Minibinder design against the oxidoreductase GLYR1 homolog

The target was the oxidoreductase GLYR1 homolog from Pancrustacea.

Target sequence: MTGIDGDTSEDIAEAICLKGGRYLEAQVQGSKQQANDGTLVILAAGDRTLFDDCQSCFKAMGKNSFYLGEVGTASKMNLVLQLMSGVTLAGLAEGMALADRAGLQQKDVLEVLELTGLSCPLIIRKGKAIIEGGFPTNHPLQHMQKDLKLSLNLGDQLEQPLPLTASANEVFKHAKRLGYGDHDTSAVYIRARF

Starting binder sequence: SEEEETLKLFKEYLLLSFSGGETFSATFRIPGEDKAAAHIFRDSSGRVRISVVAFDDDDDDDELEEEFEEVKELIEEKYSKEN

The predicted pose of the binder on its target:
Amino acid sequence: MTGIDGDTSEDIAEAICLKGGRYLEAQVQGSKQQANDGTLVILAAGDRTLFDDCQSCFKAMGKNSFYLGEVGTASKMNLVLQLMSGVTLAGLAEGMALADRAGLQQKDVLEVLELTGLSCPLIIRKGKAIIEGGFPTNHPLQHMQKDLKLSLNLGDQLEQPLPLTASANEVFKHAKRLGYGDHDTSAVYIRARF
Amino acid sequence: SEEEETLKLFKEYLLLSFSGGETFSATFRIPGEDKAAAHIFRDSSGRVRISVVAFDDDDDDDELEEEFEEVKELIEEKYSKEN
């Protein structure tokens, strides 16, 4: 059993090759806002000549495009980025929960964070969502949990230890079991509180 | 220019893919590349994906359109089962 990320991309590339075709896969980093502003980041893998042929399209949709190599490598890059996001968010949730327990004002914690080298758009946006407590869906929690699991599967295949990712996945699995799968990923904070 | 109008349409389809439902997909010809098309769709994890395919050996438009439709169906089926 090989349950690794990227198998789907390889199956598609093989089928297209058997039909005499060339194939390039691309994933985008960003949301509707970045798509509208033309600031998406494009992660592409597969046929290099198709990547070159698509440059005008990619420039219209994003600020940067990356050719990452053979089919499957764009998926691997995405899982690396997603595991970093998930681990970071689990850490933020845990820290905000400790702050609340210790009698600190979470607004003060976030204000301090914003002035430090820990400041980034992910931390600030998710920190605000935690303080506000509603967790309207920007990125579904269940999708983050799925990506953490896929990242762990990739790590197992490559014999790459991922202990922080494993712990984050358990926290996200529990938040999903509590019913927050369709809420924003910042709802992982609810699990960290308890 | 015709290229500029085609790129505008491509961007509009991309924006729709972020706003569409789980079954959203669209096919778009690559400007200046007569034998290539892009399939913009949402996978089962909600991610927007772009698949670009080219068939250089097809000599007529009907044959090429059949190949693009077959590939579109293959890609959508594969990503609907990845979960």

All structures and binding outcomes were computed rather than measured.

1. The first candidate swapped binder Phe10 to Tyr, Phe18 to Ile, Val71 to Leu and Asn83 to Leu. On the target, Phe10 had touched Cys57 and Met61; Phe18, Val28, Ser31, Lys32, Ala35 and Leu40; Val71, Ile16; and Asn83, Lys146. Modelled in complex, the variant was seemingly a weaker binder than the start. Ile18 lost target Val28 and Ala35 while the other swaps kept their partners, suggesting that this patch preferred a broad ring.

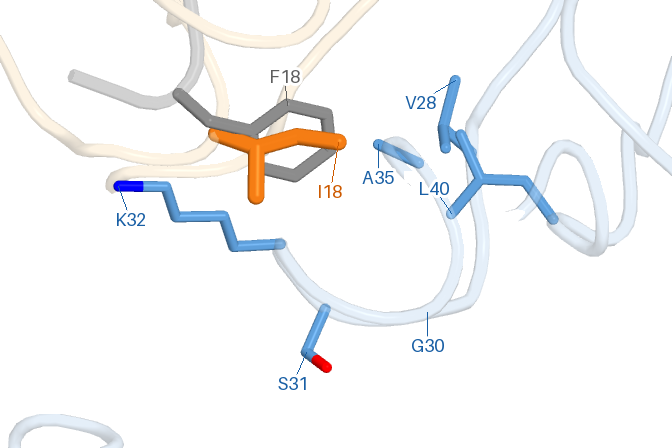
Phe18 to Ile, with the old side chain gray, the new one orange and target residues, including Val28, Lys32 and Ala35, blue. Dashes in these pictures mark polar contacts in a single prediction; the text follows the consensus of the predictions, so the two can differ.

2. Binder Leu7, against target Ser56, Cys57 and Ala60, went to His, and Ser45, hydrogen-bonded to target His143 and Lys146, went to Asn. Predicted affinity rose, making this the running best. His7 kept its packing and added a hydrogen bond to target Ser56, while Asn45 made new ones to target Asp147 and the His143 backbone. The longer amide probably suited this polar site, though either swap could have carried the gain.

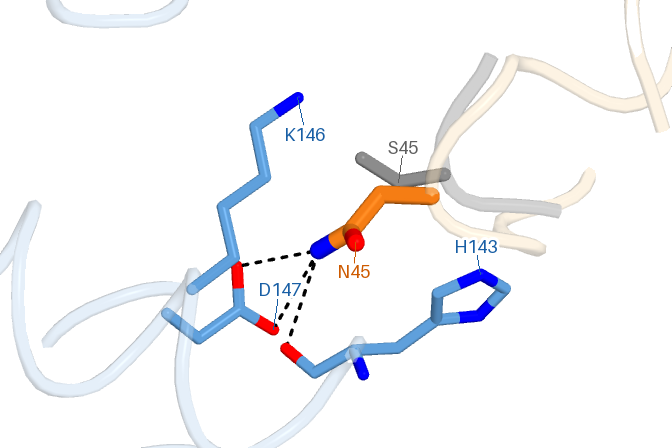
Ser45 to Asn beside target His143, Lys146 and Asp147.

3. The binder swaps were Leu14 to Tyr, Ser44 to Asn, Val52 to Tyr and Glu67 to Tyr. On the target, Leu14 had touched Ala35, Leu40 and Met61, and Val52 had touched Leu24, Leu50 and Cys54; Ser44 had grazed His143 and Lys146, and Glu67 had paired with Lys19. Predicted association was strongly disfavored relative to the running best. No reliable binding geometry emerged, perhaps because tyrosine overfilled the hydrophobic sites at binder position 14 or 52.

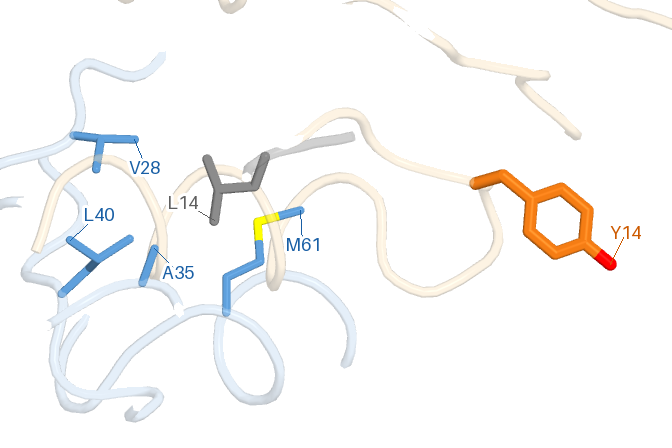
Leu14 to Tyr, overlaid on the earlier pose, near target Ala35, Leu40 and Met61.

4. Binder Phe28, against target Cys54, went to Trp, and Val48, against target Val28, went to Met. Once both were in the sequence, affinity was predicted to be lower. Met48 kept its packing and backbone hydrogen bond, but Trp28 only brushed target Cys54 and Cys57, so the larger ring may have fitted poorly.

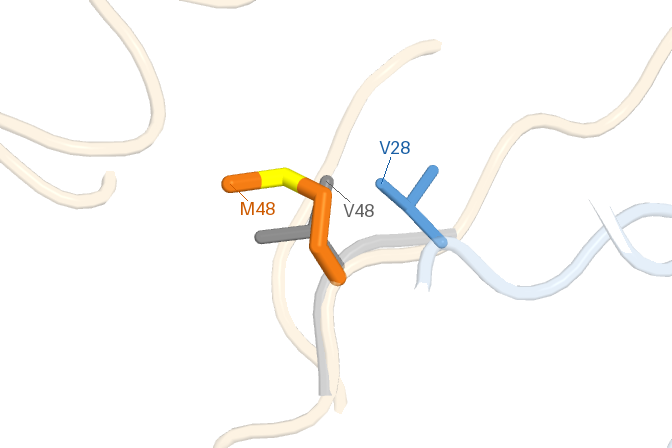
Val48 to Met beside target Val28.

5. This candidate swapped binder Glu3 to Gln, Leu14 to Met, Pro31 to Ile and Asn45 to Thr. Their respective target partners had been Ser56; Ala35, Leu40 and Met61; Asp53; and His143, Lys146 and Asp147. The modelled variant was seemingly a much weaker binder. Gln3 and Ile31 kept their contacts, and Met14 traded target Ala35 for Val28. Thr45 lost the side-chain hydrogen bonds to target His143 and Asp147, plausibly for lack of reach.

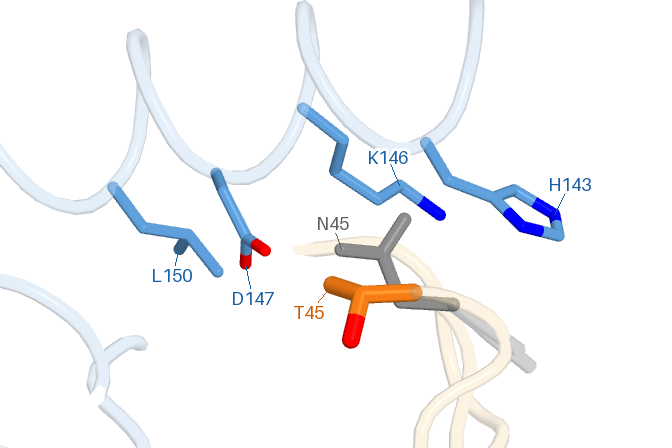
Asn45 to Thr near target His143, Lys146 and Asp147.

6. Binder His7 went back to Leu and Ser51 went to Thr; they had hydrogen-bonded to target Ser56 and Tyr23, respectively. Computed affinity fell relative to the running best. Both bonds disappeared, as did packing against target Ala60. Leucine has no polar side-chain group, and threonine's methyl may have turned its hydroxyl away, so either swap could have mattered.

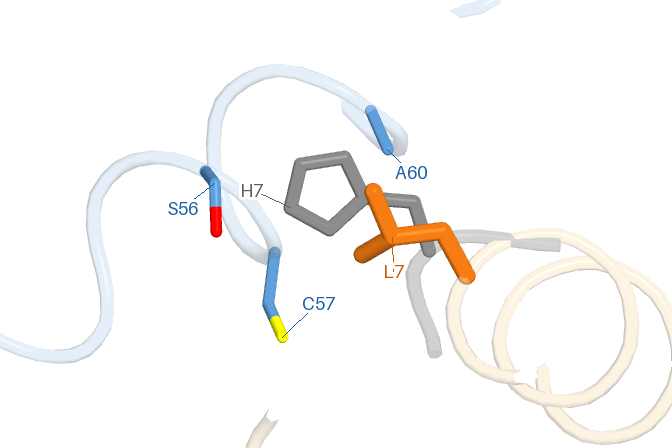
His7 to Leu beside target Ser56, Cys57 and Ala60.

7. Binder Leu14, against target Ala35, Leu40 and Met61, went to Trp, and Phe18, across target Gly30 to Lys32 and Ala35, went to Asn. For the binder carrying both, predicted association was disfavored. Trp14 traded target Met61 for Val28, and Asn18 scarcely reached target Lys32. A small amide probably could not replace the ring's packing surface.

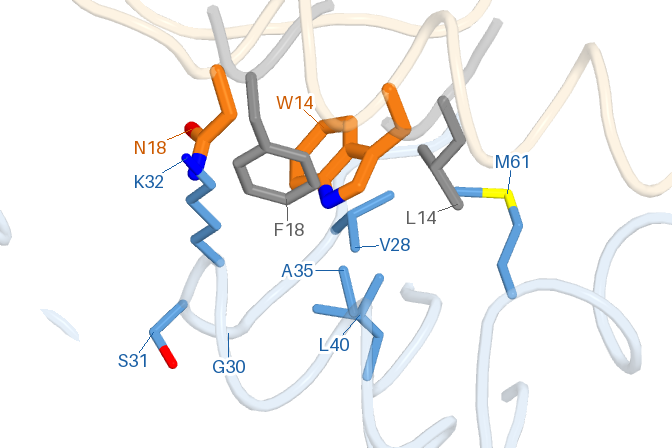
Leu14 to Trp and Phe18 to Asn among target Val28, Lys32, Leu40 and Met61.

8. The binder swaps were Phe18 to Asp and Arg47 to Lys. Phe18 had covered the patch around target Lys32; Arg47 had formed salt bridges with target Asp5 and Asp147 and a hydrogen bond with Gln27. With both swaps in place, expected affinity was lower. Lys47 kept the bridges but lost the hydrogen bond, and Asp18 contacted only target Lys32. Lost aromatic packing was again a plausible cause.

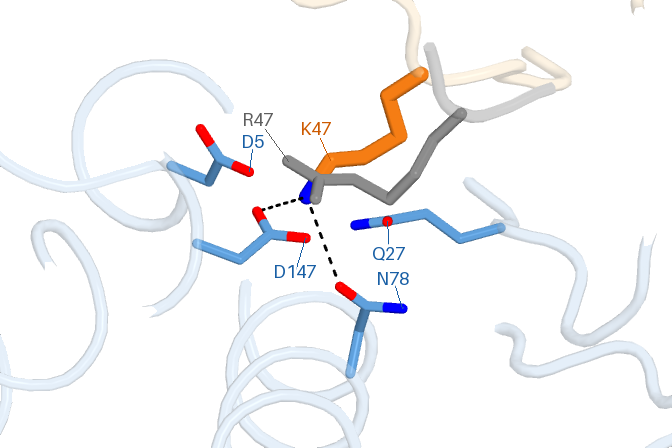
Arg47 to Lys near target Asp5, Gln27 and Asp147.

9. This candidate swapped binder Leu15 to Glu, Phe18 to Asn, Gly46 to His and Val53 to Gln. On the target, Leu15 had touched Ala35 and Asn36; Phe18, the Lys32 patch; Gly46, marginally, His143; and Val53, Ile16. In the modelled complex it was seemingly a weaker binder. His46 rested on target His143, but the other three made only glancing contact, suggesting that polar groups replaced the hydrophobic packing poorly.

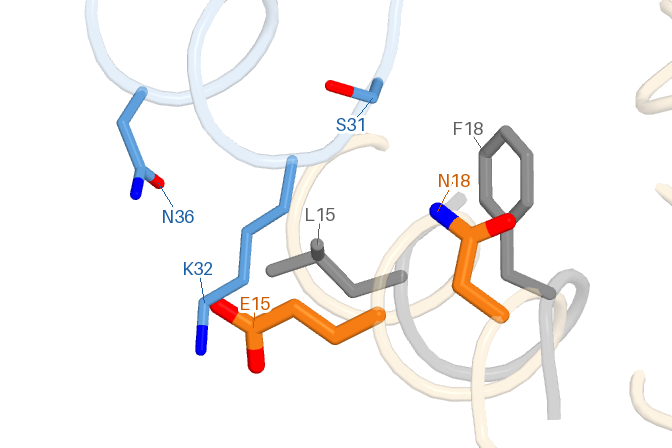
Phe18 to Asn and Leu15 to Glu near target Ser31, Lys32 and Asn36, with the old binder overlaid on the new pose.

10. The binder swaps were Lys11 to Arg, Leu15 to Lys, Val52 to Ile and Val71 to Ser. On the target, Lys11 and Leu15 had both touched Asn36; Val52 had packed against Leu50 and Cys54, and Val71 against Ile16. Predicted affinity rose, and all four joined the running best. Ile52 kept the backbone bond to target Leu24 and added packing against Leu24 and Phe58, probably filling that hydrophobic pocket better. Arg11 hydrogen-bonded to the target Ala60 backbone and Lys15 to target Asn36, while Ser71 nearly lost contact. No swap's contribution was isolated.

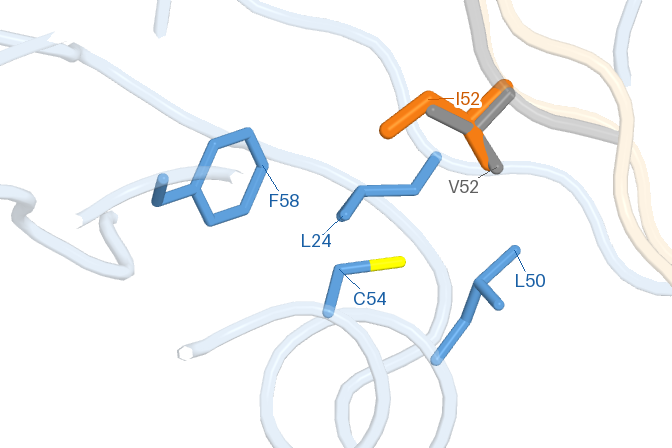
Val52 to Ile among target Leu24, Leu50, Cys54 and Phe58.

11. This candidate swapped binder Leu14 to Val, Pro31 to Tyr, Ile52 to Arg and Leu74 to Met. Their respective target partners had been Leu40 and Met61; Asp53; the Leu24 pocket; and Ile12. Computed association was heavily disfavored relative to the running best. The binder could not be placed reliably, leaving no contacts to interpret, though burying arginine's charge in a hydrophobic pocket was a likely cost.

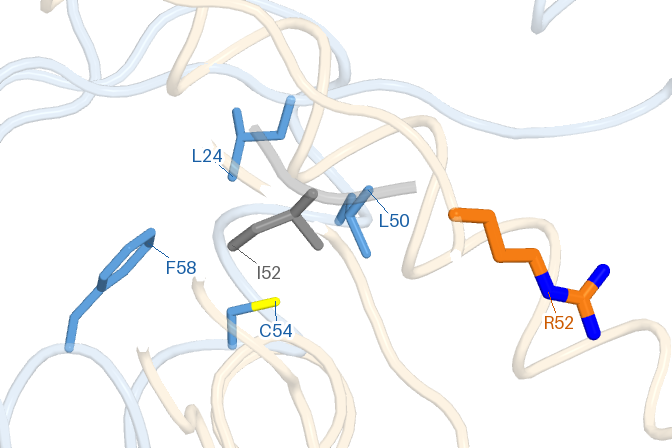
Ile52 to Arg, overlaid on the earlier pose, among target Leu24, Leu50, Cys54 and Phe58.

12. The binder swaps were Asn45 to Tyr, Arg49 to Leu, Glu70 to Gln and Ile75 to Trp. On the target, Asn45 had bonded to His143 and Asp147, Arg49 and Glu70 had formed salt bridges with Asp5 and Lys19, and Ile75 had touched Ile12. Once these were in, affinity was predicted to be lower. Tyr45 held only target Lys146, and both bridges vanished. Hydrogen bonds from Gln70 to target Lys19 and Trp75 to target Tyr23 apparently did not compensate.

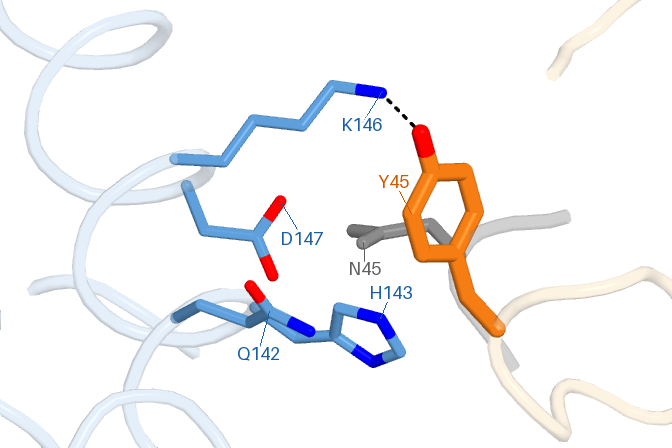
Asn45 to Tyr near target His143, Lys146 and Asp147.

13. Binder Asn45, bonded to target His143 and Asp147, went to Thr, and Ile50, against target Ala26, Val28 and Met61, went to Tyr. Modelled with the target, the variant seemed a far weaker binder. Thr45 again lacked the amide's hydrogen bonds, and Tyr50 kept its backbone pairing but lost target Val28. Both the missing bonds and an ill-fitting ring may have contributed.

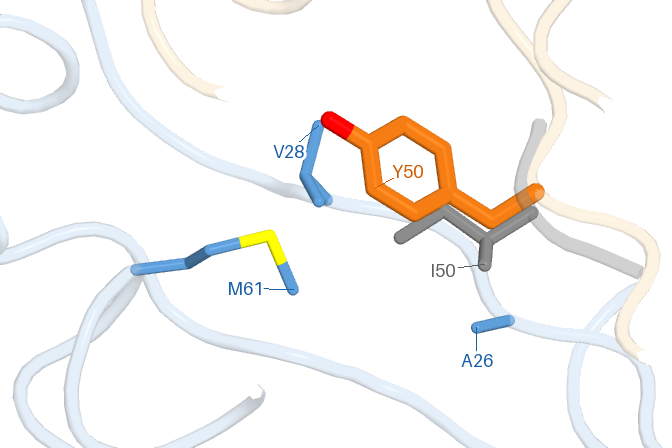
Ile50 to Tyr beside target Ala26, Val28 and Met61.

14. This candidate swapped binder His7 to Glu, Lys15 to Glu, Glu33 to Gly and Arg47 to His. On the target, His7 had touched Ser56, Cys57 and Ala60; Lys15, Lys32 and Asn36; and Arg47, Asp5 and Asp147. Glu33 had no consistent partner. Predicted affinity stayed about level, and the running best was kept. Glu7 touched only target Ala60, and Glu15 retained its packing without the hydrogen bond. His47 exchanged salt bridges for hydrogen bonds to target Asn78 and Asp147 and contact with Gln82, possibly offsetting the losses.

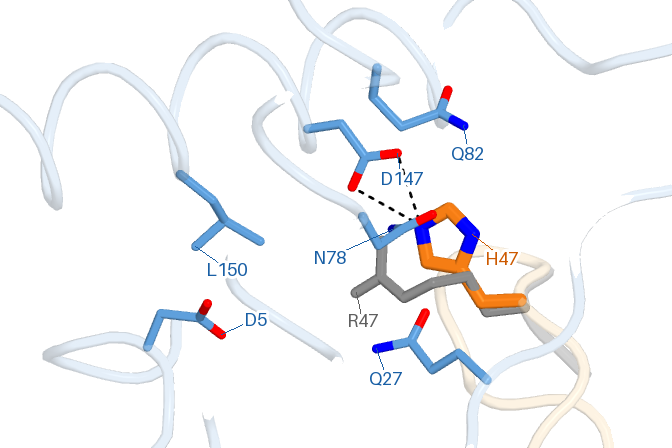
Arg47 to His near target Asp5, Asn78, Gln82 and Asp147.

15. Binder Ser71, grazing target Ile16, went to Asn, and Glu82, near the like-charged target Asp5, went to Met. For the binder carrying these, predicted association was disfavored. Asn71 hydrogen-bonded to target Lys19 and Met82 packed against Asp5, apparent gains that did not explain the result. Losses elsewhere, including binder Val48's backbone bond to target Val28, may have mattered.

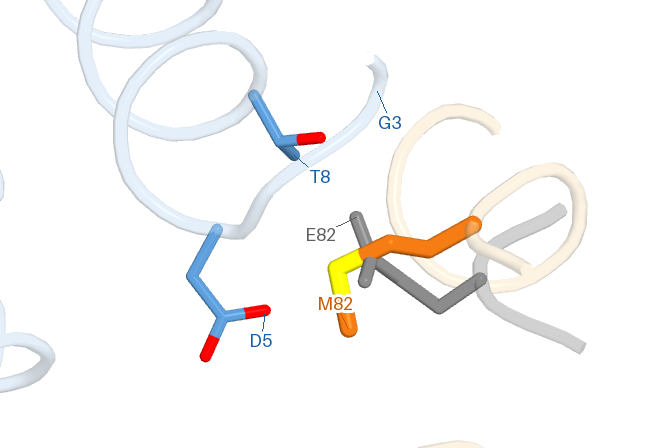
Glu82 to Met near target Gly3, Asp5 and Thr8.

The overall best was candidate 10, predicted to bind far better than the start, with a confidently modelled interface. It carried Leu7 to His, Lys11 to Arg, Leu15 to Lys, Ser45 to Asn, Val52 to Ile and Val71 to Ser.

Final binder sequence: SEEEETHKLFREYLKLSFSGGETFSATFRIPGEDKAAAHIFRDSNGRVRISIVAFDDDDDDDELEEEFEESKELIEEKYSKEN

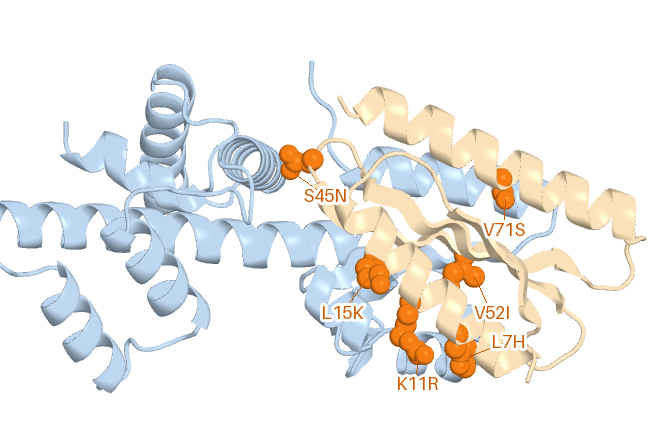
The final complex, with the target pale blue, the binder pale orange and the changed side chains as orange spheres.

The predictions favored a binder strand whose residues 48, 50, 52 and 54 paired with the backbone of target Val28, Ala26, Leu24 and Arg22, with branched aliphatic side chains at 48, 50 and 52. Alongside it, they favored leucine at binder position 14 against target Leu40 and Met61, and phenylalanine at 18 across the Lys32 patch. Preferred polar contacts ran from binder Asn45 to target His143 and Asp147, Ser51 to target Tyr23, Arg49 to target Asp5 and Glu70 to target Lys19. Binder positions 7, 15 and 47 allowed some variation.

Because swaps always came in groups, the warnings were inferences. The predictions argued against tyrosine or arginine at binder position 52, tyrosine at 50, threonine or tyrosine at 45, smaller or polar residues at 18, and replacing Leu14.